The problem at this site was how to cover a patchwork of aromatic and other nonpolar side chains while accommodating the polar groups scattered among them. The target, an archaeal HEPN domain-containing protein, presented that mixture across helices and adjoining loops, and an 86-residue minibinder faced it with its first two helices.

Target sequence: MVEKFWFEKSKEFLELAKKHLDDGYFWFSCFASQQSVEFALKGLLVKYKGMFPFTHDLGELAEKVGKELGVNVPDDIIRYCDLLTPHYVMSRYSQFTEYNRRKAEECLNSAITVIEWIRKNFYINW

Starting binder sequence: MTKEELMERALRFLIRFVLLVKSPEGLPFAAKWYDKINKVMEEIQEAIEKGDEKKIEKKGKELEKLMAKFEKEFDKKFPELKPKLN

Predicted structure:
């Protein structure tokens, strides 16, 4: 099944978010953090429903996971997803949004929290 | 183009995209091409949801041209990303 590919890419992007945070590429660290969560949520939908919507809105994806899989998604998980969502737009953010280490750390920590919630609640090892 | 074919195209793009973003030198090129290709993929998805067969075909051809150009420019500009320096 293709869901393993999505979970593997989620892991790769979380590692890239950490690497680029350390290297000072804060805008890409935020982008990679958002993509890591997007791939994990899409991986869940592929695993249990065989398909996913082509959206970058992580709040929508998390709510769809909750509704379709019958799971209560905590309000703070939705809030982290909403915080991360704007960072999928690389060129716009790299030109007009000030990125710094604090913002990149916030993005990374939000992504880690959501991914750990997914692992615990769906018993997925990746 | 179907949703499954669009997903396959997304996975194909990601293979090279990941190689680009492993190093700082690739990040500006990755940003440029991500926005171009992602925009067309979103348009195709919207057309599929609306059942607009003419737009699906038109944008699918546009996507294939963009992906071919991306791969050609990638291979020319970043040949070192394939072979690793020791």
């Amino acid at each position: 099944m293709v869901e393993k590919f999505w979970f593997e890419k989620s892991k790769e992007f979380l590692e890239l978010a950490k690497k680029h945070l350390d290297d000072g590429y804060f805008w890409f660290s935020c982008f990679a953090s958002q993509q890591s969560v997007e791939f994990a949520l899409k991986g869940l939908l592929v695993k249990y429903k065989g398909m996913f919507p082509f959206t970058h809105d992580l709040g929508e994806l998390a709510e769809k996971v909750g509704k379709e899989l019958g799971v209560n998604v905590p309000d703070d998980i939705i809030r982290y997803c909403d915080l991360l969502t704007p960072h999928y737009v690389m060129s716009r953010y790299s030109q007009f949004t000030e990125y710094n280490r604090r913002k990149a750390e916030e993005c990374l920590n939000s992504a880690i929290t959501v991914i750990e919630w997914i692992r615990k609640n769906f018993y997925i090892n990746w | 183009m179907t949703k499954e074919e669009l997903m396959e195209r997304a996975l194909r793009f990601l293979i090279r995209f990941v190689l680009l973003v492993k190093s700082p030198e690739g990040l500006p090129f990755a940003a440029k091409w991500y926005d171009k290709i992602n925009k067309v993929m979103e348009e195709i998805q919207e057309a599929i949801e609306k059942g607009d067969e003419k737009k699906i075909e038109k944008k699918g051809k546009e996507l294939e041209k963009l992906m071919a150009k991306f791969e050609k420019e990638f291979d020319k500009k970043f040949p070192e990303l394939k072979p690793k320096l020791n």

All structures and outcomes here were computed, and no affinity was measured. Each design was made from, and compared with, the best so far, which I call the incumbent.

In the aspartate 35 to glutamate variant, the binder's predicted hold on the target was stronger, and this became the incumbent. Asp35, on the second helix, had rested against target Ser91 and hydrogen-bonded to its side chain and backbone. Glu35, longer by a methylene, gave that up and only grazed target Met90. The contacts did not explain the gain, although exposed hydrogen bonds are often worth little because water competes for them.

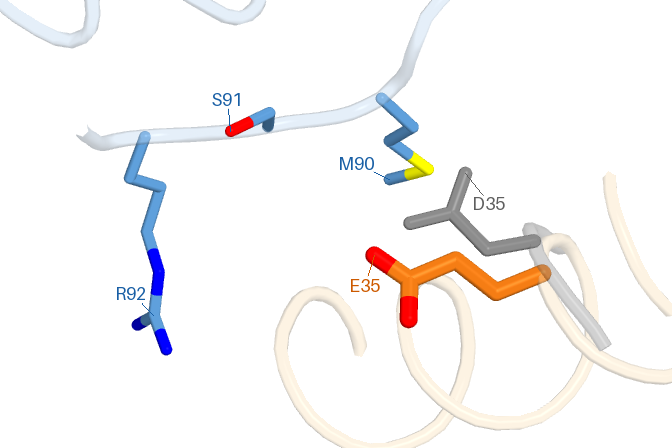
Aspartate 35 to glutamate, with the old side chain in gray, the new one in orange, and target Met90, Ser91 and Arg92 in blue. Here and below, any dashes link polar atoms that lie close in one sampled model; the text counts only contacts that most of the models share.

Changing tyrosine 34 to histidine and glutamate 42 to leucine, both on the second helix, sharply decreased the predicted affinity. Tyr34 had lain against target Phe31 and Met90 and hydrogen-bonded to the backbone of Tyr88, whereas the smaller histidine leaned on target His56. Leu42 reached target Phe54 but could not keep the glutamate's hydrogen bond to His56. Either set of losses could have been responsible, and the pair was dropped.

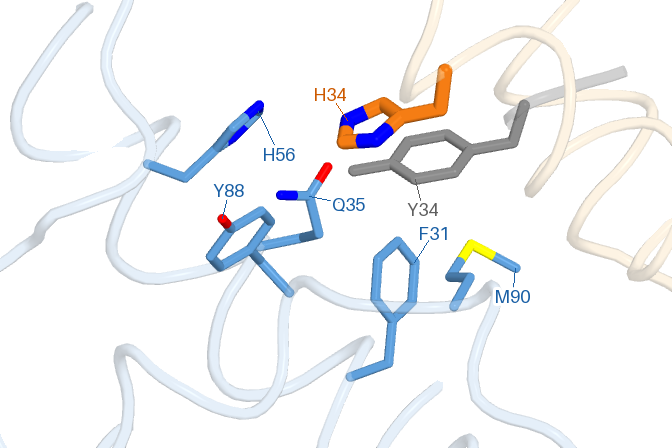
Tyrosine 34 to histidine, among target Phe31, Gln35, His56, Tyr88 and Met90.

Relative to the incumbent, phenylalanine 17 to leucine with glutamate 35 to phenylalanine made a far poorer predicted binder. Phe17 had projected from the first helix into a nonpolar cluster of target Phe13, Phe31 and Met90, while Glu35 had hardly been engaged. I suspected the loss of the ring at 17, but the variant could not be placed reliably on the target, so there were no new contacts to inspect.

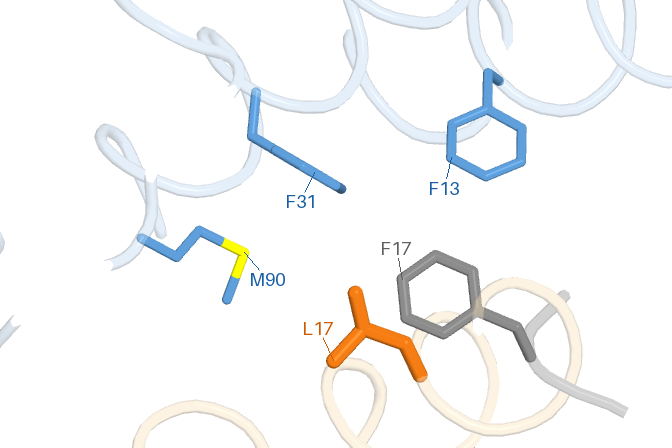
Phenylalanine 17 to leucine, beside target Phe13, Phe31 and Met90.

After leucine 14 to tryptophan and phenylalanine 17 to valine, the computed affinity was much lower. Leu14, a turn from position 17, had contacted target Phe5 and Phe39. Tryptophan may have crowded that spot, or valine may have left the neighboring cluster uncovered. With no trustworthy model of the complex, both remained guesses, and the incumbent stood.

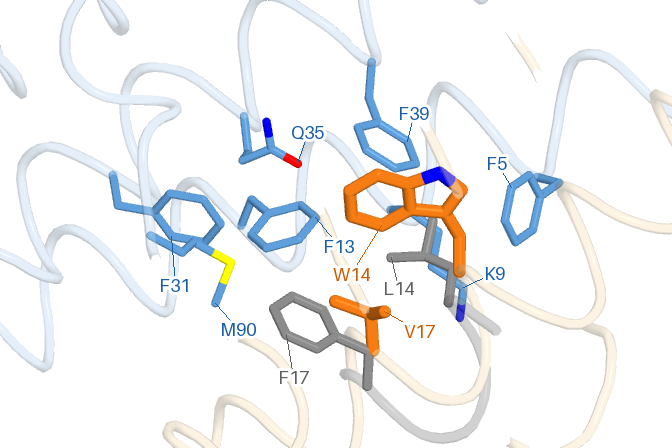
Leucine 14 to tryptophan and phenylalanine 17 to valine, with target residues including Phe5, Phe13, Phe31, Phe39 and Met90.

The outcome of leucine 14 to phenylalanine with phenylalanine 17 to tryptophan was a predicted gain in binding, and both were carried forward. The binder shifted on the target. Phe14 lay against target Phe5 and Trp6, and Trp17 met Gln35, Phe39 and Met90. Binder Val21 took over target Phe13 and Phe31 from the old Phe17, leaving Phe28 and a backbone hydrogen bond to His20. Binder Val18 picked up target Phe39, while binder Leu11 lost Trp6. Larger rings plausibly suited this aromatic surface, though neither substitution could be credited alone.

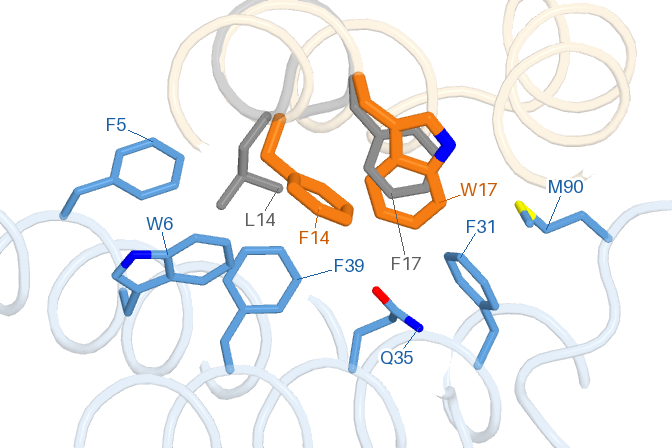
Phenylalanine 17 to tryptophan and leucine 14 to phenylalanine, with the old binder overlaid on the new pose near target Phe5, Trp6, Phe31, Gln35, Phe39 and Met90.

For leucine 6 to phenylalanine with valine 21 to leucine, the prediction, in short, was much worse binding. These positions lay toward opposite ends of the first helix, Leu6 on target Phe54 and Val21 against target Phe13 and Phe31. Both substitutions added bulk where there may have been no room, but no dependable arrangement emerged to confirm it. Neither was kept.

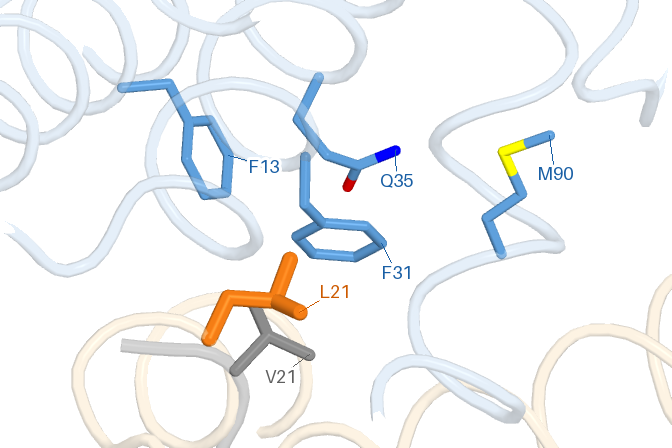
Valine 21 to leucine, near target Phe13, Phe31, Gln35 and Met90.

With arginine 9 changed to tyrosine, the modelled hold on the target was stronger, giving a new incumbent. Neither residue at this first-helix position touched the target consistently. Elsewhere, binder Trp17 gained contact with target Phe31 and a hydrogen bond to Gln35, so the benefit may have been indirect, through a better-seated indole.

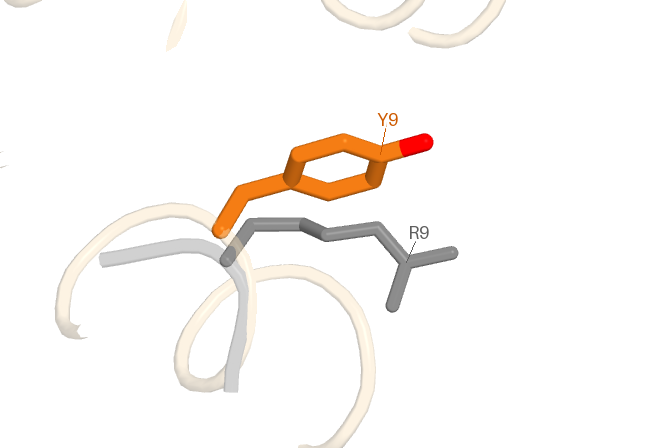
Arginine 9 to tyrosine, with no target residue near enough to be drawn.

Substituting leucine 6 to proline and lysine 22 to methionine greatly decreased the expected affinity, so the incumbent remained. Leu6 had covered target Phe54. Lys22, at the far end of that helix, had formed a salt bridge with target Glu12 and touched Leu16, despite the nearby positive charge of target Lys9. The variant found no convincing placement. Proline lacks the amide hydrogen a helix relies on, and methionine cannot form a salt bridge, so either could have done the damage.

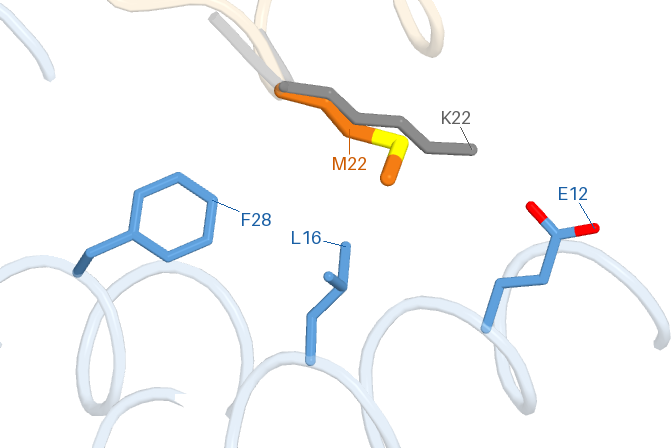
Lysine 22 to methionine, with the variant overlaid on the earlier design's pose beside target Glu12, Leu16 and Phe28.

Against the incumbent, leucine 6 to valine gave an essentially equivalent predicted binder and was not adopted. The shorter side chain still reached target Phe54, and binder Glu42 gained both packing and a backbone hydrogen bond with that same residue. A smaller aliphatic group apparently sufficed here.

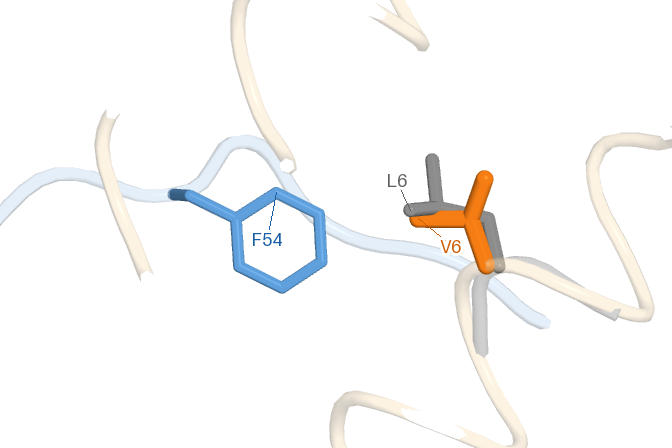
Leucine 6 to valine, next to target Phe54.

After alanine 30 to leucine, on the second helix, the computed affinity was about the same. Leucine made proper contact with target Met90, which alanine had only brushed. Meanwhile binder Trp17 traded target Phe31 for His56, and binder Lys22 no longer sat close to target Lys9. The added nonpolar contact brought no evident net benefit, and alanine stayed.

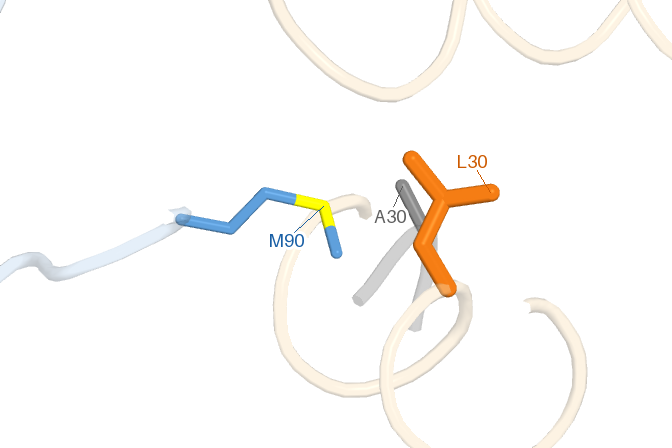
Alanine 30 to leucine, next to target Met90.

The result of phenylalanine 14 to valine was a loss of predicted binding, so phenylalanine was retained. Valine still touched target Phe5 and Trp6 and even added Phe39, but binder Trp17 lost its own contact with Phe39. A small, beta-branched side chain probably covered these rings less fully, and it is also less comfortable in a helix.

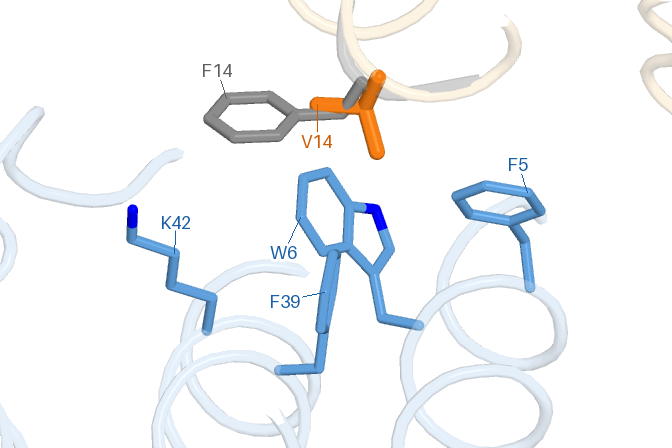
Phenylalanine 14 to valine, among target Phe5, Trp6, Phe39 and Lys42.

The verdict on isoleucine 15 to tryptophan with glutamine 45 to isoleucine was far worse expected binding, and both were discarded. On the first helix, position 15 touched target Phe5 with either side chain. On the second, Gln45 had lain against target Met51 and Phe54 and hydrogen-bonded to the backbone of Phe52, whereas isoleucine kept only Phe54. A new contact between binder Leu27 and target Phe28 did not compensate. Losing the amide's grip on the loop was a plausible cause, though the bulky tryptophan could not be excluded.

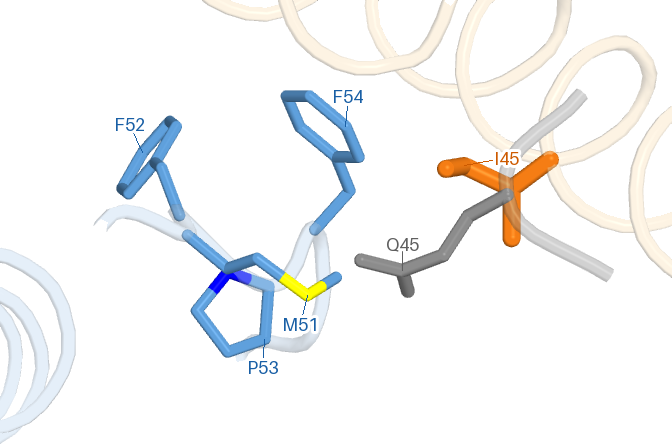
Glutamine 45 to isoleucine, alongside target Met51, Phe52, Pro53 and Phe54.

In the lysine 3 to glutamate variant, the predicted hold was essentially unchanged, and lysine was kept. Both residues, near the start of the first helix, leaned on target Met51, although binder Gln45 lost its contact there. Such indifference to charge reversal suggested that the contact came from the aliphatic stem the two side chains share.

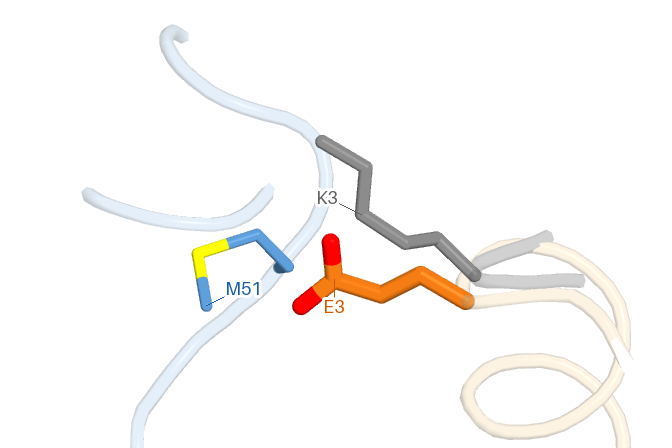
Lysine 3 to glutamate, beside target Met51.

Within the second helix, changing tyrosine 34 to aspartate and glutamate 42 to serine increased the predicted affinity, and this design became the incumbent. Tyr34 had by now come to rest on target His56 and hydrogen-bond to it. Aspartate preserved both interactions with a compact carboxylate, a natural partner for an imidazole. Ser42 hydrogen-bonded to the backbone of target Phe54, a residue the glutamate had scarcely reached. Binder Met7 and Phe14 gained target Phe54 and Phe52 respectively, and Trp17 exchanged target Phe31 for His56. Together, the shorter polar side chains may have let the binder settle closer to the loop.

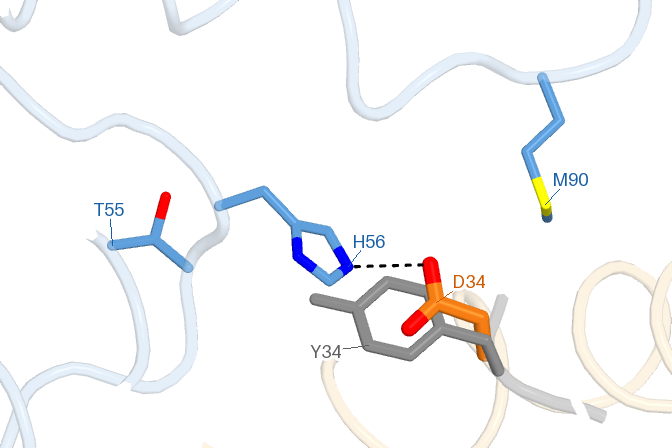
Tyrosine 34 to aspartate, near target Thr55, His56 and Met90.

Compared with that incumbent, valine 18 to leucine made a much poorer predicted binder and was rejected. Val18, on the first helix, had nestled among target Lys9, Phe13 and Phe39, and leucine kept these while adding Phe5. Its neighbors, however, were rearranged: binder Phe14, Ile15 and Trp17 lost target Phe52, Phe5 and His56 respectively. Binder Trp17 and Asp34 now engaged target Tyr88, and Lys22 reached target Phe13. I read this as a snug site where one extra carbon disturbed the surrounding fit.

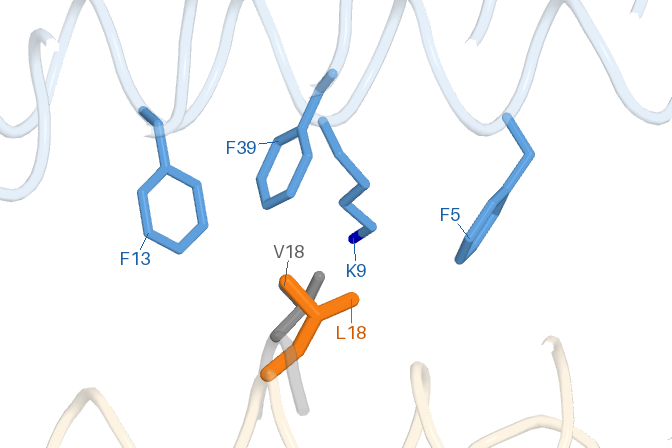
Valine 18 to leucine, among target Phe5, Lys9, Phe13 and Phe39.

After phenylalanine 14 to aspartate and asparagine 38 to methionine, the modelled affinity was about the same, leaving the incumbent in place. Asp14 lost target Phe52 but still touched Phe5, and it hydrogen-bonded to Trp6 instead of packing against it. On the second helix, Met38 extended the asparagine's contact with target Phe54 to Thr55 and His56. The hydrogen bond or the broader methionine contact may have offset the missing ring.

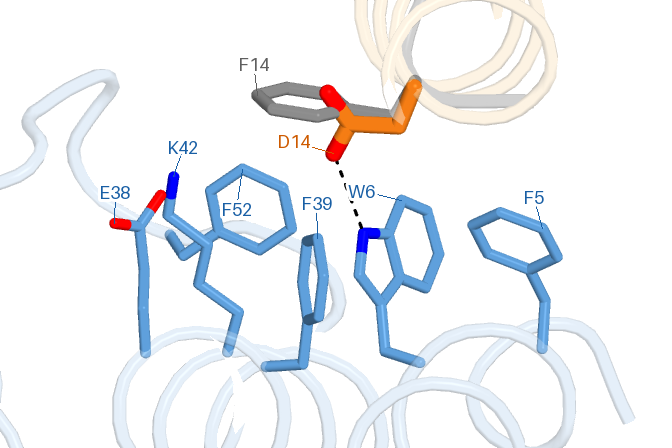
Phenylalanine 14 to aspartate, with target Phe5, Trp6, Glu38, Phe39, Lys42 and Phe52.

The outcome of leucine 11 to isoleucine with asparagine 38 to isoleucine was no real change in predicted binding, and neither was kept. Leu11, on the first helix, had contacted target Phe5 and Trp6, whereas Ile11 only skimmed Val2. Ile38 loosened the contact with target Phe54 and grazed His56. Adjustments elsewhere perhaps absorbed these losses: binder Val18 reached target Phe5, Trp17 moved from target His56 to Phe31, and Gln45 replaced Ser42 in bonding to the target's Phe54 backbone.

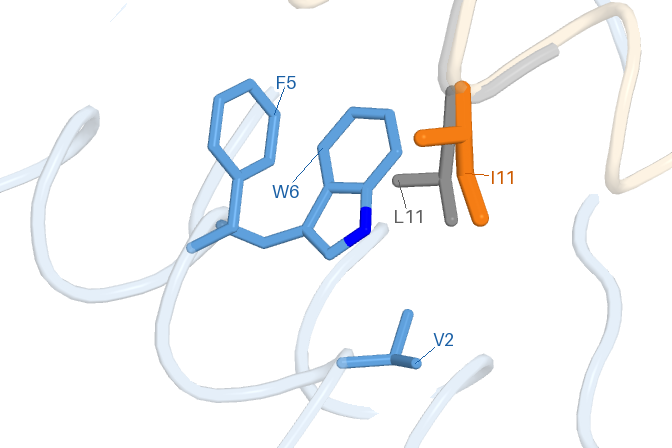
Leucine 11 to isoleucine, near target Val2, Phe5 and Trp6.

For isoleucine 15 to serine, the prediction came down to little or no change in binding, and isoleucine stayed. Serine still touched target Phe5 despite being smaller and polar, which suggested that nonpolar bulk at this position contributed little.

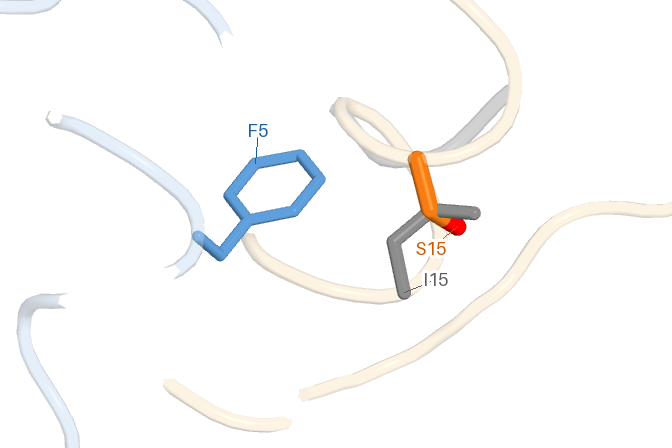
Isoleucine 15 to serine, beside target Phe5.

The best design overall carried Tyr9, Phe14, Trp17, Asp34, Glu35 and Ser42 in place of the starting residues. It ranked far above the start, and its interface was predicted with confidence.

Its sequence: MTKEELMEYALRFFIRWVLLVKSPEGLPFAAKWDEKINKVMSEIQEAIEKGDEKKIEKKGKELEKLMAKFEKEFDKKFPELKPKLN

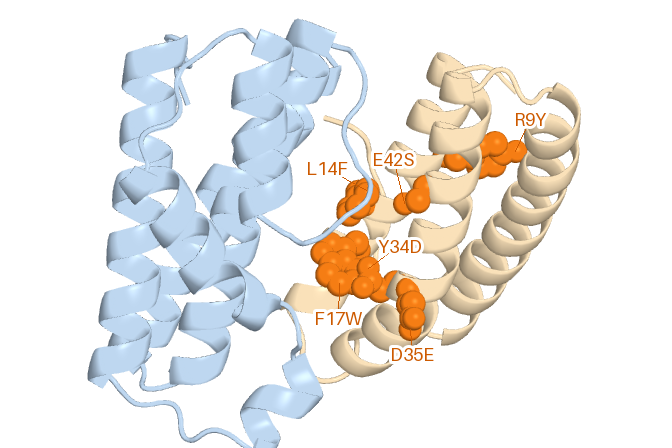
The whole final complex, with the target in pale blue, the binder in pale orange and the side chains that differ from the start as orange spheres.

What the predictions favored was a closely fitted, largely nonpolar first helix. At its center was a large aromatic residue at 17, with tryptophan contacting target Phe39 and Met90 and hydrogen-bonding to Gln35. Phenylalanine at 14 served better than valine against target Phe5 and Trp6, although aspartate was tolerated alongside methionine at 38. Valine was clearly preferred to leucine at 18, and possibly at 21, both facing target Phe13. Leucine or valine at 6 covered target Phe54, and tyrosine at 9 helped without steady contact. On the second helix, the predictions favored polar partners for the target's loop: Asp34 for His56 together with Ser42 for the Phe54 backbone, and Gln45 for the Phe52 backbone. Glutamate outranked aspartate at 35, while positions 3, 11, 30 and 38 tolerated the substitutions tried, as 15 did serine.

The clearest thing to avoid was extra bulk at 18. Smaller aliphatic residues at 17, proline or phenylalanine at 6, leucine at 21, histidine at 34 with leucine at 42, tryptophan at 14 or 15, and removal of Lys22 or Gln45 all accompanied large predicted losses, but each came in a paired substitution, so its individual cost remained uncertain.